Designing a minibinder against a bacterial GIY-YIG domain-containing protein

The surface that the starting binder covers centres on one strand of the target, which offers greasy side chains, exposed backbone groups and a glutamate. A lysine on another strand and a few loop residues border the patch. The binder, a helical protein of 93 residues, meets it mainly with its fourth and fifth helices.

Target sequence: MRCFLYILKSLKDQEYYIGIAEDVEKRLKQHNAGKTFSTRSRRPFLLIYEEEHPTREAARKREMFLKSYAGVKEKRKIVNRIKNIGL

Starting binder sequence: MSREEIARAARELLAKLKSSNPRERREGYRMLESLSAEEIKSIGREILRKYPSEGNARRLQERYLRSIERAVKEGDLESARIYFPGIVELSPN

The predicted pose of the binder on its target:
């Protein structure tokens, strides 16, 4: 079953959150409703990026990469493309 | 609100909500709070029309606009206010 890697931006702290879900809209609503303890204090969130993967395992490997030191450059590229390239 | 006023509001909200200056962002949110649901919808449509992104970002802008339109139809001003920054954040810089 396909799964998405998604990136949220916190409007409170202007920083990002990376996660995976089969239904990103539902997961975003859960974050904004305060149902996820780790993100409750950082609400509200905006969905700014999502990418589809064929399996949850593939999405999790992508998530782990983007959260790692090795993936910092790629994460920054994704986020900066959204913010800066449209100028 | 006239077409010219909508265009000016769109530029102002884009500038303020995307500013690196927290004071300007707060001013943008105060402006957003003063708008009616129909004004939020009209300005959101104008931002997407005039400042569309491409690819992934454009698809998400469109989803935010649809969510605003649904919220306005249901009379849910608070949801419209919550969704509007998504269109702005995803706009080209």
């Amino acid at each position: 079953m396909r799964c998405f890697l998604y990136i949220l931006k916190s409007l409170k702290d202007q920083e990002y959150y990376i996660g995976i879900a089969e239904d990103v809209e539902k997961r975003l609503k859960q974050h904004n409703a305060g149902k996820t303890f780790s993100t409750r204090s950082r609400r509200p969130f905006l969905l700014i990026y999502e990418e589809e993967h064929p399996t949850r395992e593939a999405a999790r490997k992508r998530e782990m990469f983007l959260k790692s030191y090795a993936g910092v450059k790629e994460k920054r590229k994704i986020v900066n493309r959204i913010k800066n390239i449209g100028l | 609100m006239s077409r010219e006023e909508i265009a000016r509001a769109a530029r102002e909200l884009l500038a303020k909500l995307k500013s690196s200056n927290p004071r300007e962002r707060r001013e943008g949110y105060r402006m957003l709070e003063s708008l009616s649901a129909e004004e939020i919808k009209s300005i959101g449509r104008e931002i997407l029309r005039k400042y569309p992104s491409e690819g992934n970002a454009r698809r998400l802008q469109e989803r935010y606009l649809r969510s605003i339109e649904r919220a306005v139809k249901e009379g849910d001003l608070e949801s419209a206010r919550i969704y509007f920054p998504g269109i702005v954040e995803l706009s080209p810089n």

All structures and changes in binding described here are predictions from a computational model, not laboratory observations. Each mutant is made from the working design, meaning the best so far, and compared with it. Substitutions are always in the binder.

1. Tyr29, in helix 2, grazes the target's Leu11, while the terminal Asn93 hydrogen-bonds to the backbone of target Lys83 and rests against Asn84. What do Tyr29Met and Asn93Glu do together? Result: predicted binding is essentially unchanged, and the starting design stays. Neither new residue keeps a lasting contact, though the binder's Pro92 now meets target Ile85. The old contacts seem dispensable in this pose, or the new one offsets them.

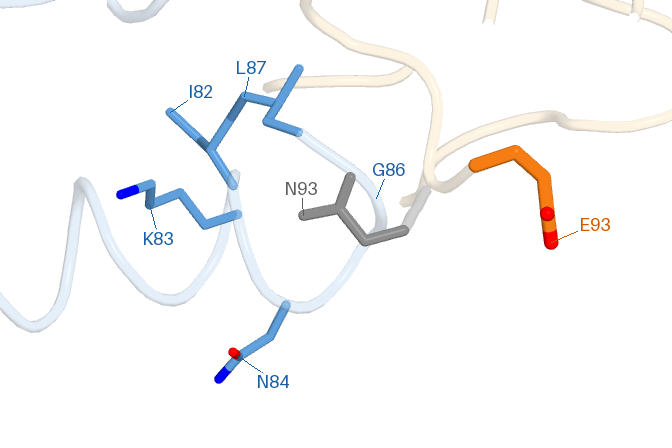
Asn93Glu near target Lys83 and Asn84, with the old side chain in gray, the new one in orange and target residues in blue. Only one of the repeated predictions is pictured each time, with dashes for its possible hydrogen bonds; the description keeps to bonds found in a majority of the models.

2. Ile82, in helix 5, only brushes the target's Leu46. How does the polar substitution Ile82Gln fare? Result: a predicted gain, and this mutant becomes the working design. Glutamine touches Leu46 just as lightly, so the contacts do not explain the improvement.

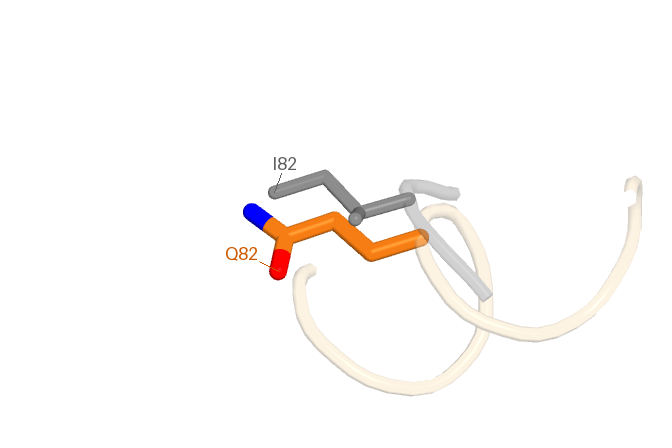
Ile82Gln, with no target residue close enough to be drawn.

3. Tyr64, in helix 4, hydrogen-bonds to the backbone of target Leu47. What happens with Tyr64Gln, which offers a different polar group? Result: a large predicted loss, with no reliable placement of the binder. Glutamine can form hydrogen bonds too, but it probably lacks the reach and rigid ring that bring tyrosine's hydroxyl to the strand.

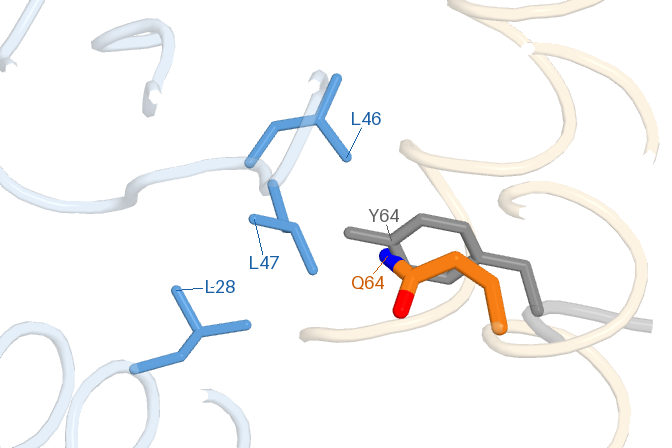
Tyr64Gln beside target Leu28, Leu46 and Leu47.

4. Leu90, in helix 5, lies against the target's Ile48. What is the effect of Leu90Lys? Result: the mutant comes out far behind in the prediction, and the model cannot settle on a complex. Two branched hydrocarbons fit together well away from water, whereas lysine would likely bring an unpaired charge into that contact.

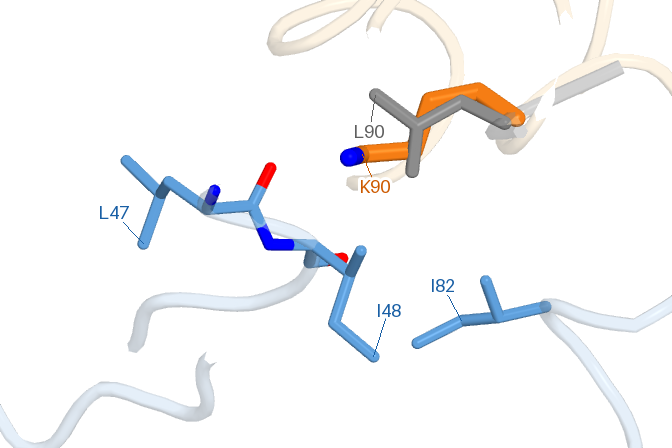
Leu90Lys, overlaid on the working design's pose, near target Leu47, Ile48 and Ile82.

5. Tyr64 bonds to the backbone of target Leu47, and Pro85, in helix 5, sits against target Leu46. What follows from combining Tyr64Phe with Pro85Asp? Result: a large predicted loss, leaving the binding arrangement uncertain. Phenylalanine keeps the ring but lacks the hydroxyl, and aspartate puts a charge beside a leucine. Either could be responsible.

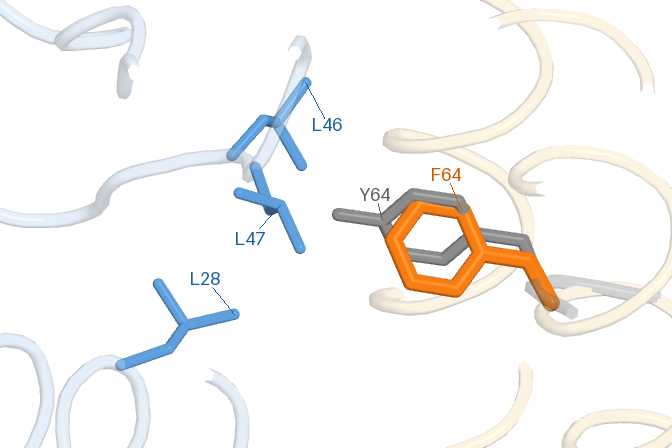
Tyr64Phe, overlaid on the working design's pose, near target Leu28, Leu46 and Leu47.

6. Arg23, in helix 2, has no regular partner on the target. Glu89, in helix 5, touches target Lys9 and Leu46 and forms a salt bridge with the lysine. Where do Arg23Glu and Glu89Tyr leave the design? Result: behind in the prediction. Glu23 also stays clear of the target. Tyr89 contacts target Leu46 and Leu87, with a hydrogen bond between its backbone and that of Leu87. The salt bridge is gone, however, as is a contact between the binder's Arg25 and target Gln14. The new contacts may not repay those losses, though the charge reversal at position 23 could also contribute.

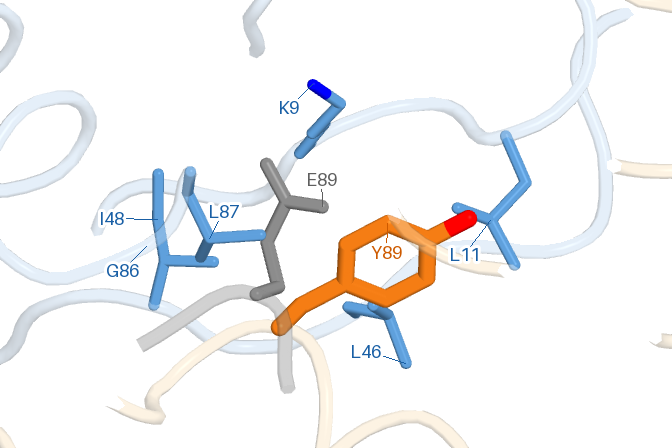
Glu89Tyr among target Lys9, Leu46, Ile48 and Leu87.

7. Arg25, in helix 2, leans on the target's Gln14. Asn56, in helix 4, lies against target Tyr49 and hydrogen-bonds to the backbone of Glu50. How do Arg25Leu and Asn56Tyr change things? Result: the prediction shows a large loss and gives no trustworthy complex. A tyrosine is probably too long to reproduce asparagine's close bond to the strand, but its effect cannot be separated from that of Leu25.

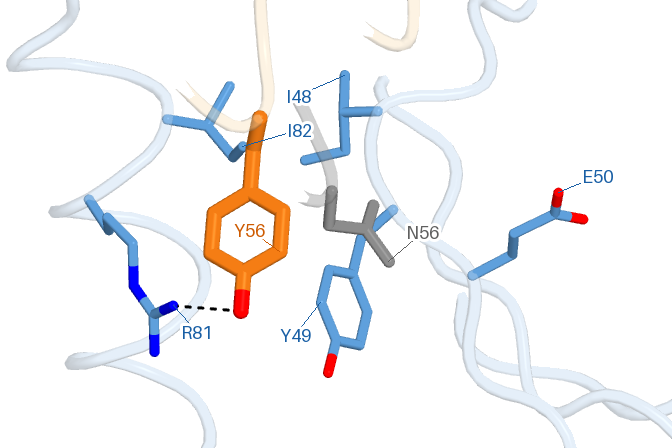
Asn56Tyr beside target Ile48, Tyr49 and Glu50.

8. Pro85 rests on the target's Leu46. What does the single substitution Pro85Val do? Result: a predicted loss. Valine keeps Leu46 and also reaches target Leu11, so the contacts alone do not account for it. Replacing proline may alter the local shape of the helix, and an extra hydrophobic contact is no guarantee of a better design.

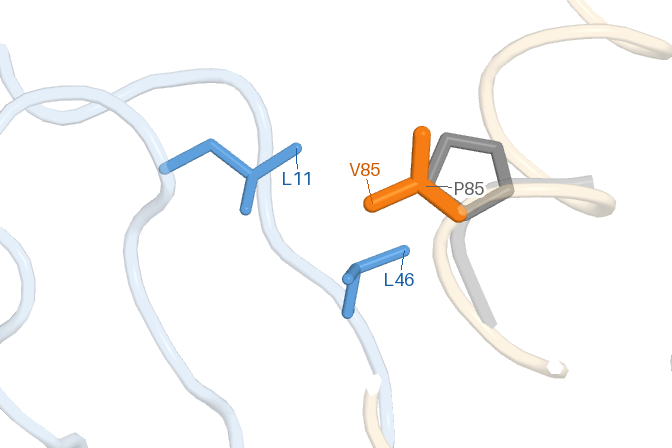
Pro85Val next to target Leu11 and Leu46.

9. Leu60, in helix 4, lies along the target strand from Leu47 to Glu50, while Asn93 now only skims target Asn84. What comes of Leu60Tyr with Asn93Ala? Result: the pair falls far behind in the prediction, with no dependable position on the target. Since position 93 accepted a change in mutant 1, the likelier cause is a bulky ring crowding the space that leucine fills.

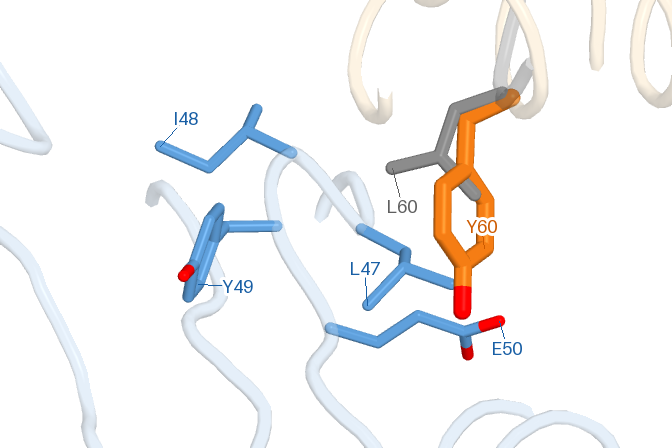
Leu60Tyr, overlaid on the working design's pose, along target Leu47, Ile48, Tyr49 and Glu50.

10. Leu90 contacts target Ile48, and Asn93 is at the fringe of target Asn84. How does the design respond to two aromatic substitutions, Leu90Tyr and Asn93Tyr? Result: a large predicted loss, and the binder's placement becomes doubtful. Tyrosine may be too large or too polar for the spot beside Ile48, although Tyr93 could share the blame.

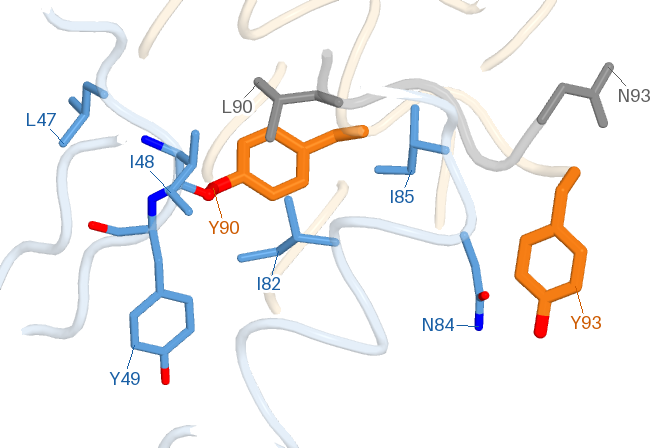
Leu90Tyr and Asn93Tyr near target Ile48, Ile82 and Asn84.

11. Tyr29 makes glancing contact with target Leu11, as Gln82 does with target Leu46. What about Tyr29Ile together with Gln82Met? Result: this mutant comes out behind in the prediction. Ile29 has no consistent target contact, and Met82 still only brushes Leu46. The substitutions may give up whatever Gln82 contributed, but the contacts offer no clear reason.

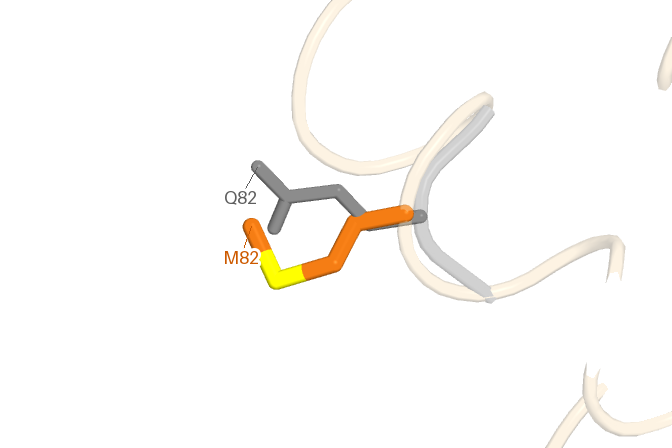
Gln82Met, with no target residue near enough to be shown.

12. Asn56 touches target Tyr49 and bonds to the backbone of Glu50. What does Asn56Glu do on its own? Result: predicted binding drops sharply, and no convincing complex emerges. Glutamate is longer, cannot donate a hydrogen bond as the amide does, and brings a negative charge near the target's Glu50. Together with mutant 7, this suggests a need for a short, neutral, polar side chain.

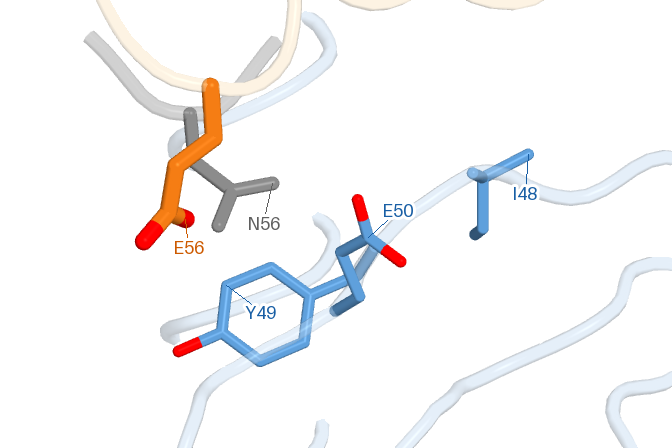
Asn56Glu beside target Ile48, Tyr49 and Glu50.

13. Gln82 grazes target Leu46, while Glu89 touches Leu46 and is salt-bridged to target Lys9. What happens when both become leucine, in Gln82Leu and Glu89Leu? Result: a large predicted gain, making this the working design. The binder shifts on the target. Leu82 meets target Pro44, and Leu89 nestles among target Lys9, Ile48, Ile82, Lys83 and Ile85. The binder's Arg25 leaves Gln14 for target Asn84 and Ile85, its Leu17 also reaches Ile85, and its Pro85 leaves Leu46. Burying leucine between the strand and the target's C-terminal tail plausibly outweighs the salt bridge, though this mutant alone cannot divide the credit.

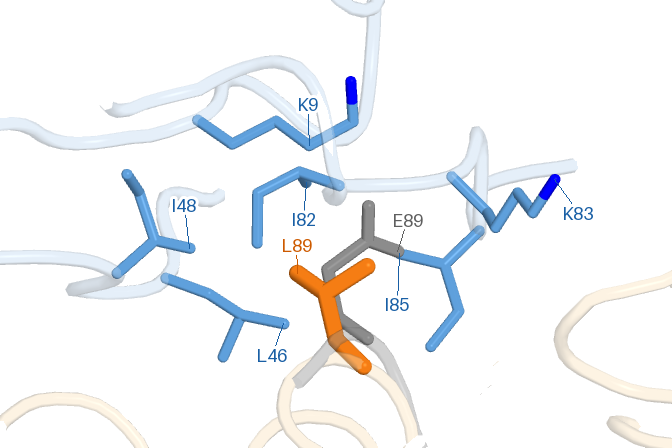
Glu89Leu among target Lys9, Ile48, Ile82, Lys83 and Ile85.

14. In the shifted pose, Leu17 of helix 1 contacts target Ile85, and Lys18, in the following loop, contacts target Lys83. How do Leu17Ser and Lys18Tyr fare? Result: far behind in the prediction. Tyr18 retains Lys83, but Ser17 merely brushes target Asn84. The binder also loses the hydrogen bonds from Arg25 and Asn93 to the backbones of target Gly86 and Arg81, respectively, and the contact of Arg26 with target Leu87. Leu17 may help hold the whole tail in place, although it was not changed alone.

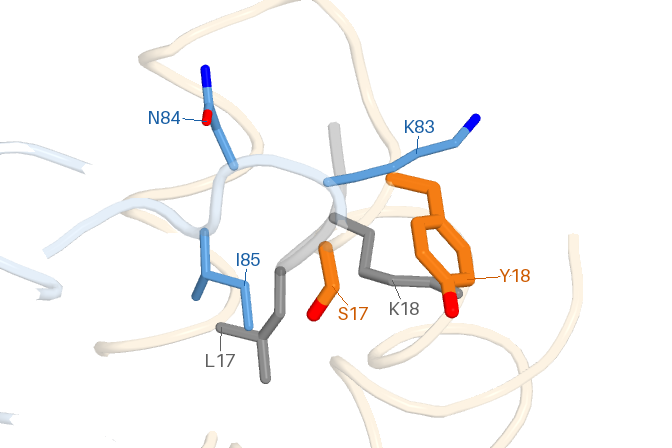
Leu17Ser and Lys18Tyr near target Lys83, Asn84 and Ile85.

15. Leu90 still lies against target Ile48, and its backbone now hydrogen-bonds to target Arg81. What does Leu90Asp do here? Result: a large predicted loss, without a well-defined complex. Aspartate has the same backbone groups, so the trouble is probably a charge at a greasy contact. Charges of both signs have now fared badly at this position.

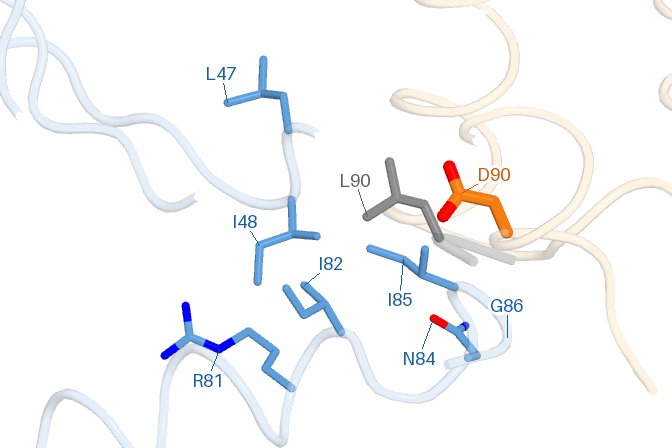
Leu90Asp near target Ile48, Arg81 and Ile82.

16. Arg25 rests against target Asn84 and Ile85 and bonds to the backbone of Gly86, while its helix 2 neighbour Arg26 touches target Leu87. What is the outcome of Arg25Thr with Arg26Leu? Result: the mutant trails by a wide margin in the prediction, and its docking is unresolved. Shorter side chains probably cannot span the gap to the tail, whose end carries a negative charge that arginines would suit. Their separate shares are unknown.

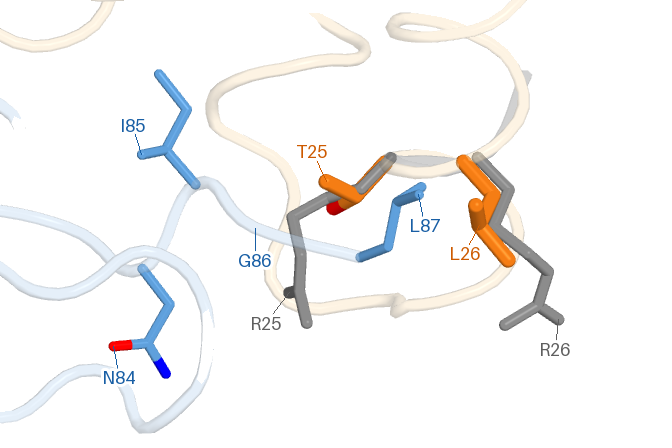
Arg25Thr and Arg26Leu, overlaid on the working design's pose, near target Asn84, Ile85, Gly86 and Leu87.

17. Leu89 sits among target Lys9, Ile48, Ile82, Lys83 and Ile85. What if Leu89Glu restores the original residue while Leu82 remains? Result: a large predicted loss. The pose shifts, and Glu89 regains target Leu46 and the salt bridge to Lys9. The binder's Arg25 returns to target Gln14, and both it and Leu17 let go of the tail. This isolates position 89: Leu82 is not enough, and the improved arrangement appears to depend on Leu89.

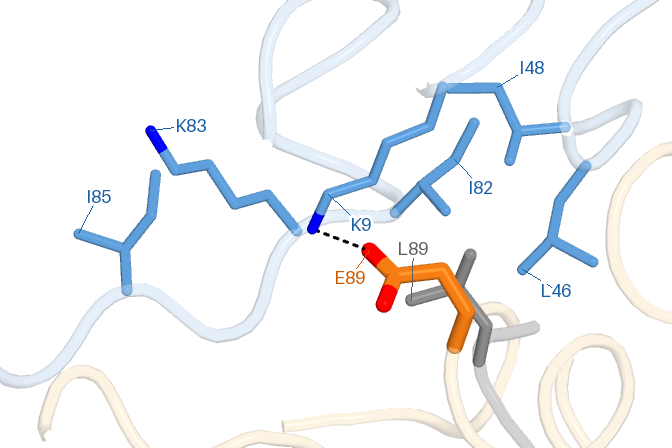
Leu89Glu among target Lys9, Leu46, Ile48 and Ile85.

18. The binder's Pro85 now touches the target's Ile85, and Ser91, in the terminal loop, bonds through its backbone to target Arg81. What do Pro85Gln and Ser91Ala bring? Result: the mutant comes out ahead in the prediction, and both substitutions are kept. Gln85 and Ala91 preserve those same contacts. The binder's Leu82 gains target Leu46, while Arg25 loses Asn84 and Ile85, and Leu89 loses Lys83. A small resettling of helix 5 may be the cause, but neither substitution can be credited alone.

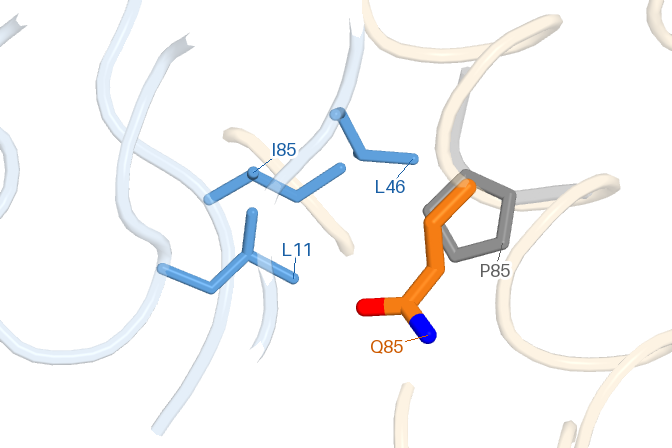
Pro85Gln near target Leu11, Leu46 and Ile85.

Mutant 18 is the best design overall. It carries Ile82Leu, Pro85Gln, Glu89Leu and Ser91Ala, comes out far ahead of the start in the prediction, and has a confidently modelled interface.

Final binder sequence: MSREEIARAARELLAKLKSSNPRERREGYRMLESLSAEEIKSIGREILRKYPSEGNARRLQERYLRSIERAVKEGDLESARLYFQGIVLLAPN

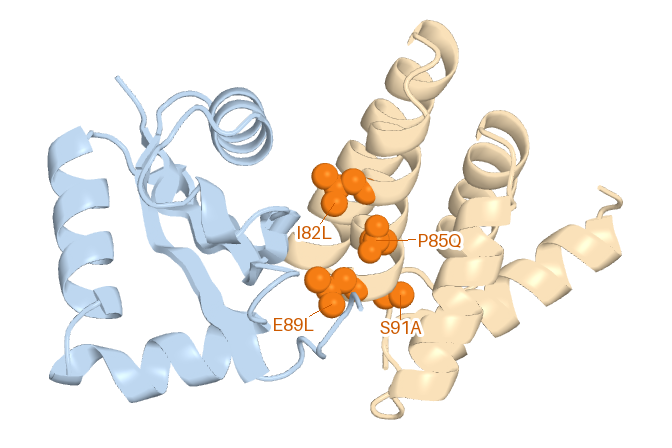
The final complex, with the target in pale blue, the binder in pale orange and side chains that differ from the start as orange spheres.

What does this target want from a binder? Along its strand from Leu46 to Glu50, the predictions favor a close fit with helix 4: a short amide at binder position 56, leucine at 60 and tyrosine at 64, with Asn56 and Tyr64 bonding to the target backbone. The binder's Arg63 and Arg70 form salt bridges with target Glu50 and Glu25, respectively, though neither was varied.

Between the strand and the tail, the predictions favor leucines at binder positions 89 and 90, both against target Ile48, with Leu89 also reaching Ile82 and Ile85. Leucine at 89 is preferred even at the cost of a salt bridge. On the tail itself, they favor keeping the hydrophobic Leu17 and the long Arg25 and Arg26, although that evidence comes from paired substitutions. Binder positions 82 and 85 accept more than one kind of side chain, with effects that are hard to read from contacts.

The predictions argue against charge at binder position 90, glutamate at 56 or 89, glutamine at 64 and, less certainly, bulky rings at 56, 60 and 90.